# Nanobody swaps against ribosomal protein bS6c

The target is small ribosomal subunit protein bS6c from Florideophyceae: MFLNTYEIVYILRPNTTEKVNLEIVSEYKNLIKKNGGYDICVQHRGRRHLSYNIKQYYDAIYVQMTFKGNGQMIGMIEKSMKFNEYIIRYLTTRQDKVIEPTITV

The starting nanobody, numbered sequentially like the target, is: EVQLVESGGGVVQPGGSLRLSCAASGSSSIVLDRAWYRQAPGKQRELVALISLGGSTDSADSVKGRFTISRVNAKDTVYLQMNSLRPEDTALYYCYMDIVRGGRDYDYWGQGTLVTVSS

The two are predicted to dock like this:
């Protein structure tokens, strides 16, 4: 069921090229597309300094992605991100009340 | 403004081949993925084949081994080689492109090119 909007904010290692970062983001967009997700919106927030170091990094590249999908899809994405050496951290949030695209603003 | 123009559609017999092409114009942004989708009458649009920024390809199970996506970045053009065509491949085929501009991703679609496979 594709009734919910999800947001995933994830941060990438700062020592990668822009091309590699875009390829990683594309991998997750394609995972969503292949599983029937839609309305994928990506914002590349850029390099930002971390308020504390994570895995020996003091800065990271932030990506914000929203899409229509379900919990199974979130499980697949999070499993993939957990084992992706380029991803330092991720946080998934479900956006309530965005369930009818013909009447949403 | 980005425009996608498909060509190469037509009528072909079962077992035949066609090559679709899709030229992009008006983009000064980084091109991410190129893809082909199709929509048969009464069905939802479905992904047929995709080629990523890094050059890796994927295709729908129904067309694996028969359809090959490729691209020539110098011409801003993506191709779909369709071999061993079947009547169930009859559909309107849409070119797809996404880009990054100003920190956001944008999707673009062509108007479609008709492929008819009939005896």

All structures and binding outcomes here are computed predictions, with nothing measured at the bench.

## Round 1: D33Y+G54R

The binder's D33, in CDR1, hydrogen-bonds to S26 on a target helix, while G54 in CDR2 only grazes the target's E23. Together, D33Y+G54R are predicted to weaken binding severely.

The variant cannot be placed reliably on the target, so there are no new contacts to read. Both swaps add considerable bulk, and crowding is plausible, but either could be responsible. The starting design remains the incumbent.

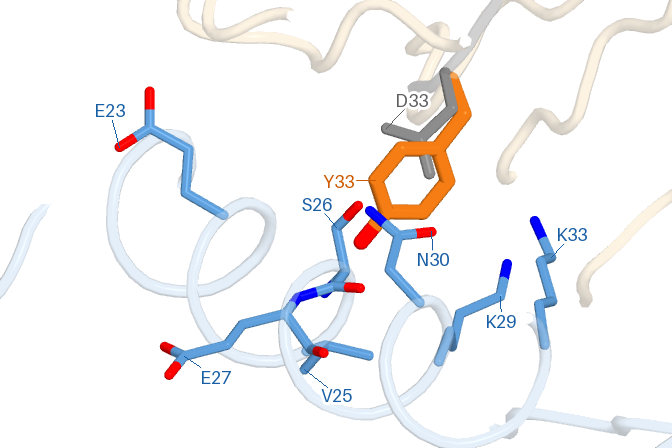
D33Y, overlaid on the earlier design's pose near target S26, N30 and K33, with the old side chain gray, the new one orange and target residues blue. Each close-up shows one of several predicted models, with close polar atoms joined by dashes; a bond that most other predictions lack is treated as absent in the text.

## Round 2: D58W+G103E

In CDR2, D58 lies against the target's K34 and forms a salt bridge with it. G103 in CDR3 makes a backbone-to-backbone hydrogen bond with H44, on a target strand. With D58W+G103E included, the binder is expected to outbind the incumbent by a wide margin.

W58 gives up the salt bridge but still rests on K34, and E103 keeps the backbone bond. The binder's R104 leaves target Q43. An indole may suit the lysine's long aliphatic stem better than a carboxylate does, though this round cannot divide the credit. Both swaps are carried forward.

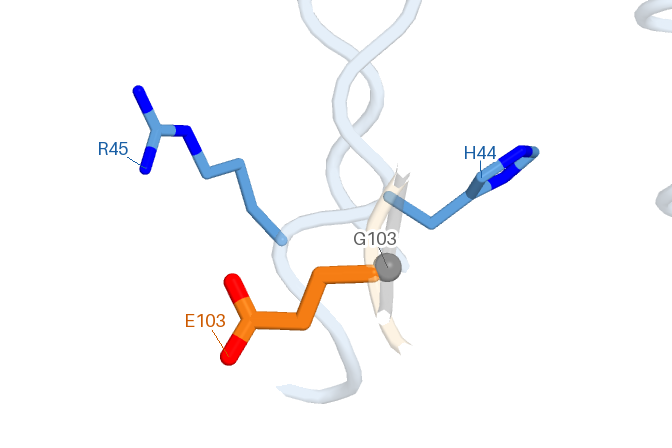
G103E beside target H44 and R45.

## Round 3: L53I+G54K

The CDR2 residue L53 leans on target L22 and E23, and neighboring G54 hardly reaches E23. If L53I+G54K were made, the prediction says, binding would improve.

I53 retains only the E23 contact. K54 lies along E23 and forms a salt bridge with target E27, and the binder's R104 returns to Q43. A positive charge beside two glutamates is a reasonable explanation, although the isoleucine may contribute. This variant becomes the incumbent.

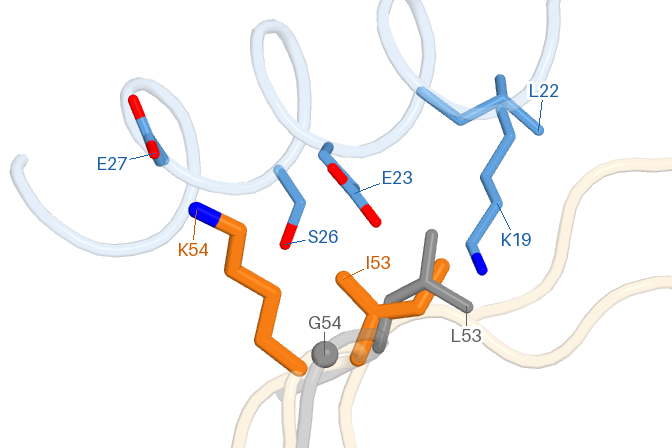
L53I+G54K with target L22, E23 and E27.

## Round 4: D33E+L50A

In the incumbent, binder D33 bonds to target S26 and also forms a salt bridge with target K33. L50 in CDR2 sits against the target's N30. Following D33E+L50A, the modelled complex shows greatly impaired binding.

E33 keeps the salt bridge but loses S26, and A50 makes no lasting contact. Elsewhere, binder L47 and Y96 lose packing against target K34 and K33, and binder D105 loses its backbone bond to V42 while settling against H44. Removing the leucine may leave a gap that unsettles the wider interface. Neither swap is kept.

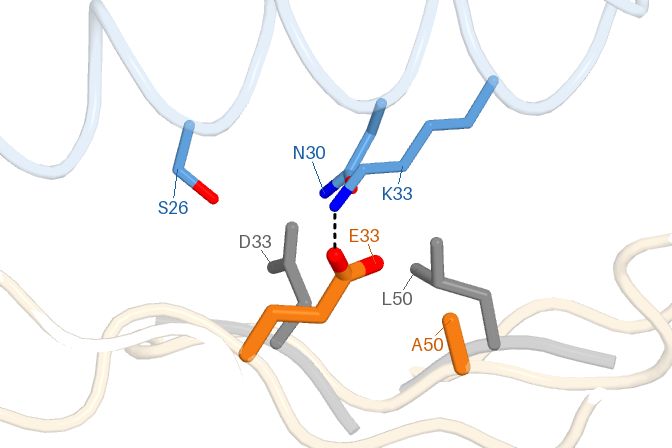
D33E+L50A facing target S26, N30 and K33.

## Round 5: L50V+D98S

Here the binder's L50, against target N30, changes along with D98, a CDR3 residue that pairs with both K29 and K33 of the target. The L50V+D98S mutant is predicted to be affinity-reducing.

V50 only brushes N30, and S98 offers a hydrogen bond to K29 in place of the salt bridges. Shorter reach and lost charge could each account for the decline, and the incumbent stands.

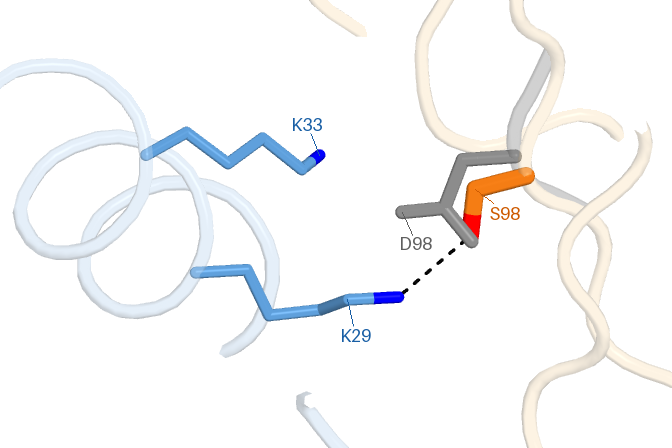
D98S near target K29 and K33.

## Round 6: W58D+V100P

Binder W58 rests on target K34, and V100 in CDR3, which began against target H44, now contacts L22. Were the binder to take on W58D+V100P, the expected result would be a loss of binding.

D58 restores the salt bridge to K34, and P100 still meets L22. Binder I53 gains contacts, but I30 leaves L22, and D33 and Y96 lose their polar links to target K33. This fits a preference for tryptophan at 58, though proline could also be distorting CDR3. The pair is dropped.

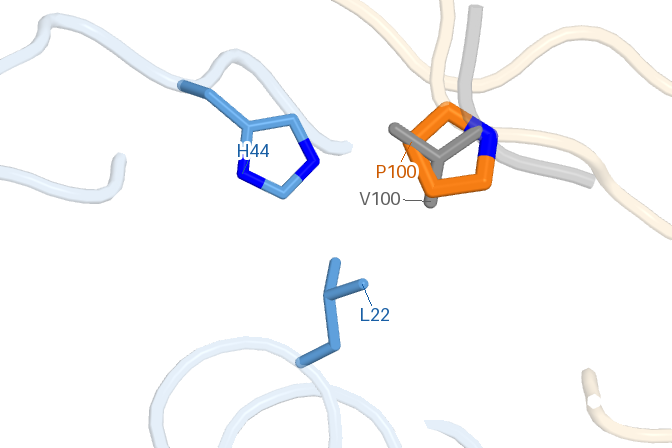
V100P with target L22 and H44.

## Round 7: L32M+K54Y

L32 in CDR1 has only glancing contact with target L22 and K29, while binder K54 lies along E23 and pairs with E27. In the prediction, L32M+K54Y weakens binding to the target.

M32 reaches target L22, V25 and S26, and Y54 lies against K19 and E23. The E27 salt bridge is gone, and binder I53 gains L22 as V100 loses it. The added packing apparently fails to make up for what is lost, possibly the charge at 54. The incumbent is retained.

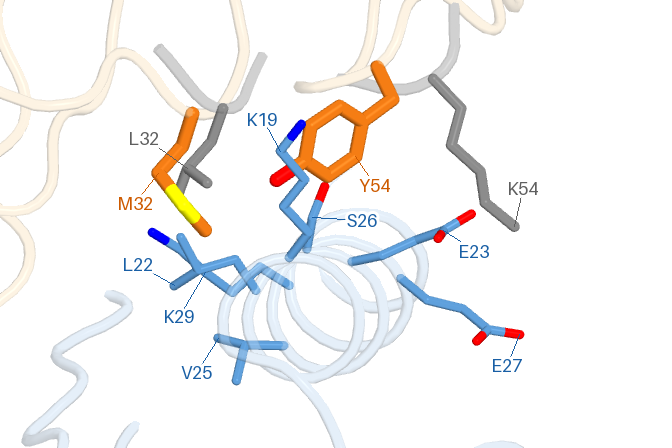
L32M+K54Y along target K19, L22, E23, V25, S26 and E27.

## Round 8: Y96H+D105E

Both sites are in CDR3. Y96 lies against target K33 and hydrogen-bonds to it. D105 forms a salt bridge with K29, a hydrogen bond with H44, and both packing and a backbone bond with V42. With Y96H+D105E, the binder is expected to track the incumbent closely.

E105 preserves all of those interactions and adds packing against H44, so the site seems to accept either acid. H96 scarcely reaches K33, and binder I30 and D33 lose their respective links to L22 and K33. Small gains and losses may cancel, and neither swap is adopted.

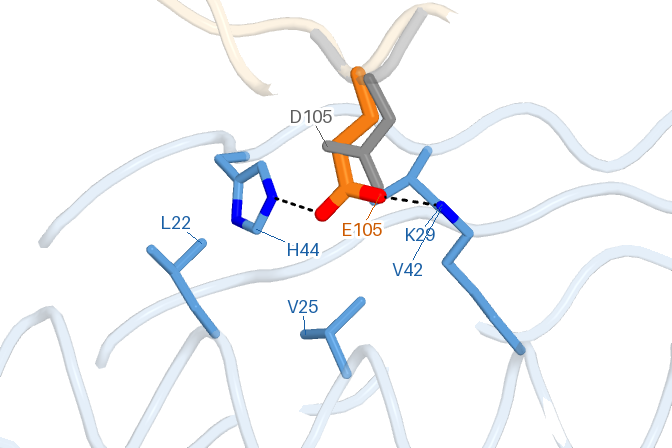
D105E among target K29, V42 and H44.

## Round 9: I30Y+E103M

I30 in CDR1 touches target L22, and binder E103 holds H44 through its backbone. If I30Y+E103M were made, predicted binding would be essentially untouched.

Y30 still meets L22, and M103 makes the same backbone bond. Since that bond survives with glycine, glutamate and methionine, it evidently needs no particular side chain. The incumbent stays.

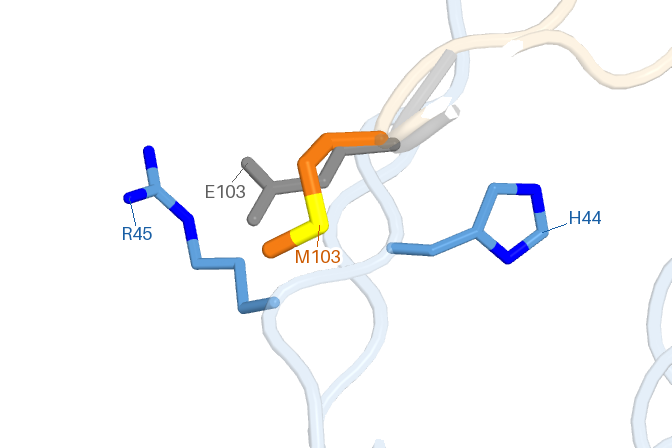
E103M next to target H44 and R45.

## Round 10: R104N+D105L

Binder R104 rests against target Q43, while D105 links K29 on the helix with V42 and H44 on the strand. Following R104N+D105L, the complex shows a large drop in computed binding.

N104 hydrogen-bonds to Q43. L105 keeps the V42 contacts but loses the salt bridge to K29 and the bond to H44. Binder D107 picks up K29, while D33 lets go of target K33. The likeliest cause is a hydrocarbon where a carboxylate served two polar partners. Both swaps are set aside.

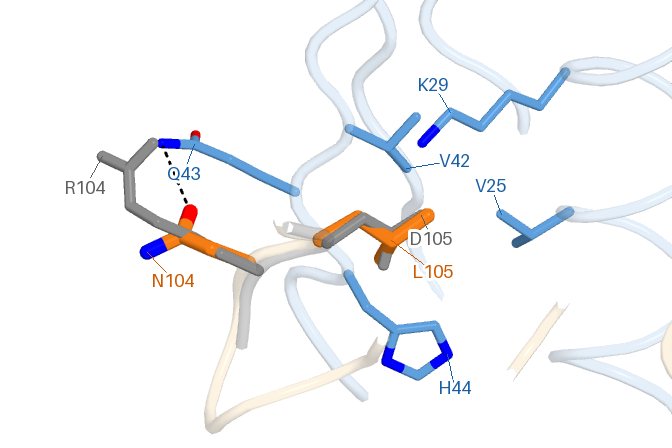
R104N+D105L with target K29, V42, Q43 and H44.

## Round 11: L50Q

This swap changes only the CDR2 leucine that sits against target N30. The prediction classes L50Q as strongly affinity-reducing.

Yet Q50 keeps that contact and adds a hydrogen bond to N30, while binder D105 gains packing against H44. The contacts do not explain the loss. Perhaps burying a polar amide costs more in desolvation than the new bond returns. The incumbent keeps its leucine.

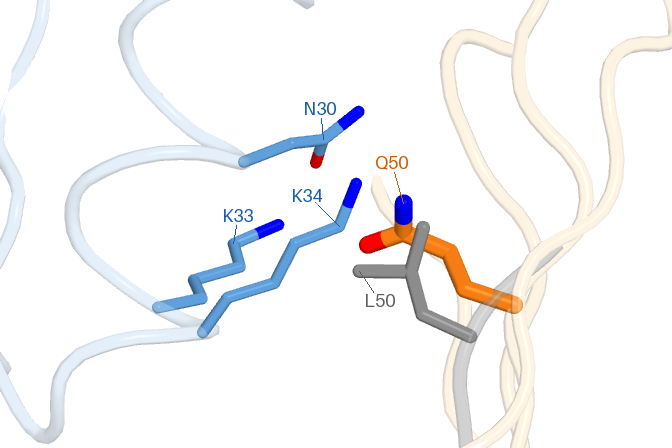
L50Q beside target N30, K33 and K34.

## Round 12: L32T+R104V

Binder L32 skims target L22 and K29, and R104 lies against Q43. Were the binder to take on L32T+R104V, the modelled result would be weaker binding.

T32 has no persistent partner, and V104 only grazes target V42 and H44. Both replacements are shorter and beta-branched, so lost reach or altered loop shape could be the cause. Neither goes forward.

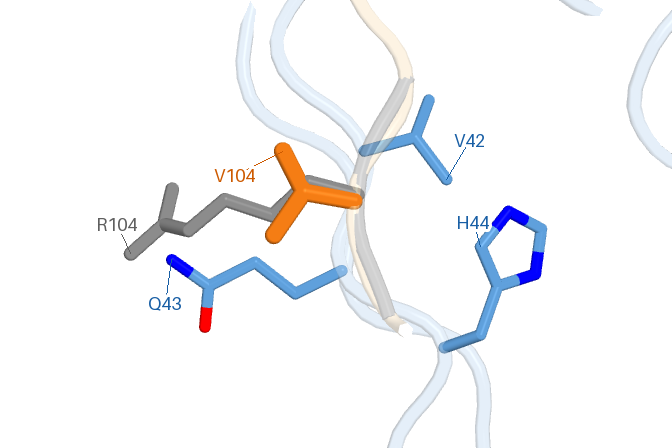
R104V by target V42, Q43 and H44.

## Round 13: I30W+D105G

The binder's I30 contacts target L22, and D105 engages K29, V42 and H44. I30W+D105G is predicted to weaken binding.

W30 spreads across target E18, K19 and L22 and hydrogen-bonds to E18. G105 retains only a faint touch on V42, and binder R104 leaves Q43. As in round 10, losing the acid at 105 is the natural suspect, and the tryptophan's broader footprint does not rescue the pair. The incumbent holds.

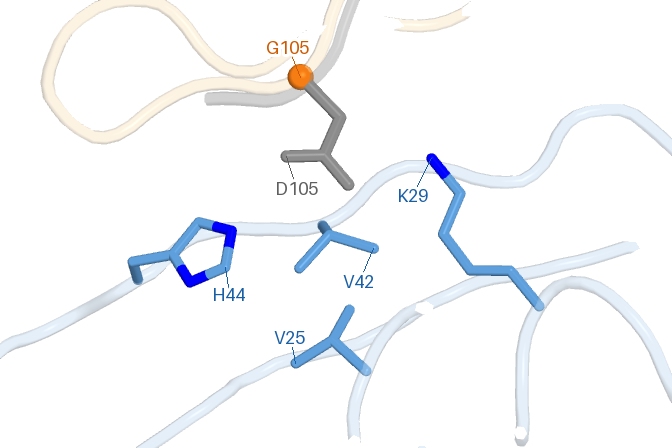
D105G near target K29, V42 and H44.

## Round 14: D33E+R104S

Binder D33 bonds to target S26 and K33, and R104 contacts Q43. As long as D33E+R104S is included, predicted binding stays about level with the incumbent's.

E33 keeps both interactions this time, and S104 hydrogen-bonds to Q43. The arginine therefore looks dispensable, and the tolerance of E33 points toward L50A as the main problem in round 4. The incumbent is unchanged.

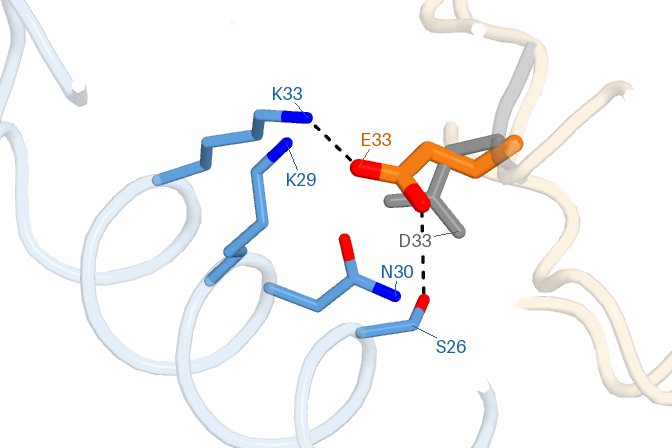
D33E with target S26, N30 and K33.

## Round 15: L50N+I53K

In CDR2, L50 meets target N30 and I53 meets E23. If L50N+I53K were made, binding would be badly compromised, according to the prediction.

N50 makes only fleeting contact with N30 and K33, and K53 finds no stable partner despite the nearby glutamate. Binder I30 leaves L22, Y96 loses its packing against target K33, and D98 loses its salt bridge to that lysine. The result fits a need for leucine at 50, although K53 may share the blame. Both are discarded.

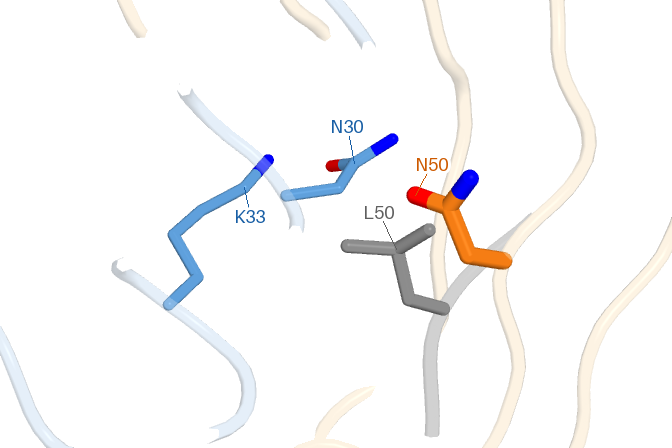
L50N facing target N30 and K33.

## Round 16: D98Y

The binder's D98 forms salt bridges with target K29 and K33. Following D98Y alone, the complex shows sharply impaired binding in the prediction.

No dependable binding arrangement emerges, so new contacts cannot be assigned. Tyrosine removes the charge and puts a large ring beside the two lysines. Together with round 5, this suggests the site needs a compact acid, and D98 stays.

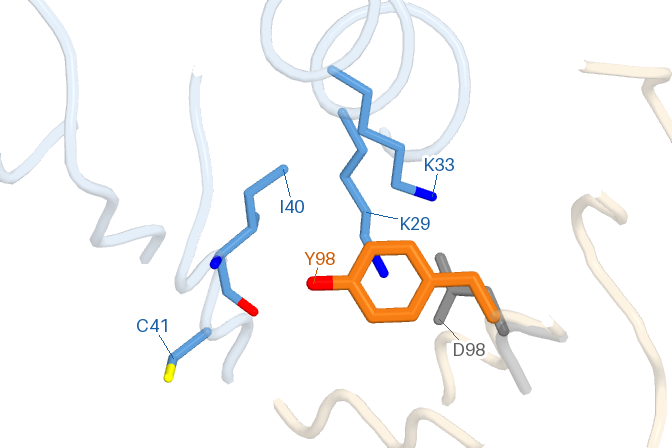
D98Y, overlaid on the earlier design's pose, with target K29, K33, I40 and C41.

## Round 17: D33S

Binder D33, hydrogen-bonded to target S26 and paired with target K33, now changes on its own. The D33S mutant is predicted to be affinity-enhancing.

S33 gives up the salt bridge, keeps S26 and gains a hydrogen bond to N30, while binder R104 leaves Q43. A small hydroxyl probably fits these neutral polar partners at less desolvation cost than a carboxylate, and binder D98 still supplies a countercharge for K33. The swap is kept.

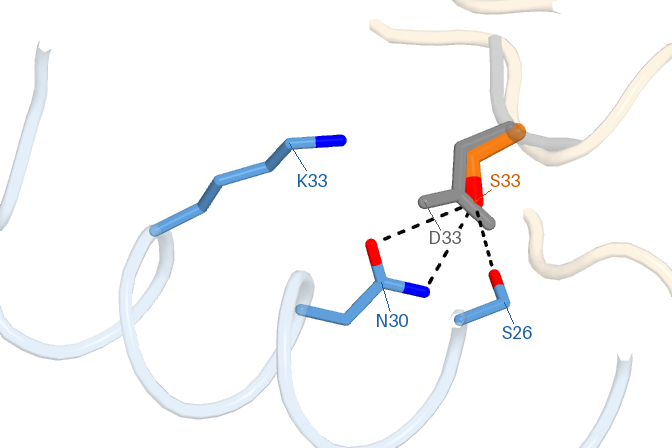
D33S with target S26, N30 and K33.

## The final design

The best design overall carries D33S+L53I+G54K+D58W+G103E. It is predicted to bind far better than the start, with a confidently modelled interface.

Its sequence is: EVQLVESGGGVVQPGGSLRLSCAASGSSSIVLSRAWYRQAPGKQRELVALISIKGSTWSADSVKGRFTISRVNAKDTVYLQMNSLRPEDTALYYCYMDIVRGERDYDYWGQGTLVTVSS

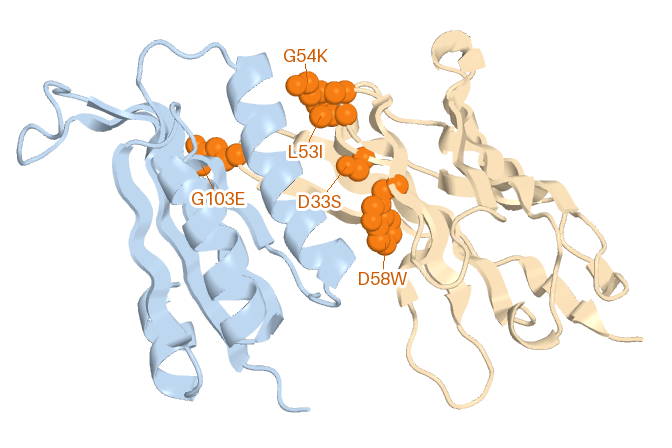
The whole final complex, with the target pale blue, the binder pale orange and side chains that differ from the start as orange spheres.

## What this target wants from a binder

The predictions favor a binder that covers the target's helical face from L22 to K34 and makes backbone bonds to the strand at V42 and H44. Acids are preferred at two CDR3 positions: aspartate at 98 for target K29 and K33, and aspartate or glutamate at 105 for K29 and H44.

Against target N30, the predictions favor leucine at binder position 50, since every variant replacing it fares worse. Serine is the best residue tried at 33, bonding to S26 and N30. Tryptophan at 58, against K34, and isoleucine and lysine at 53 and 54, against E23, are also favored, though each arrived in a pair. The lysine's salt bridge to E27 is absent from the final model, so it may not be essential. Binder positions 30, 103 and 104 appear more forgiving.

The changes to avoid are shortening L50 or making it polar, removing the acid at 98 or 105, and probably adding a bulky ring at 33. Extra contacts alone are a poor guide, because several variants gain them and are still predicted to bind less well.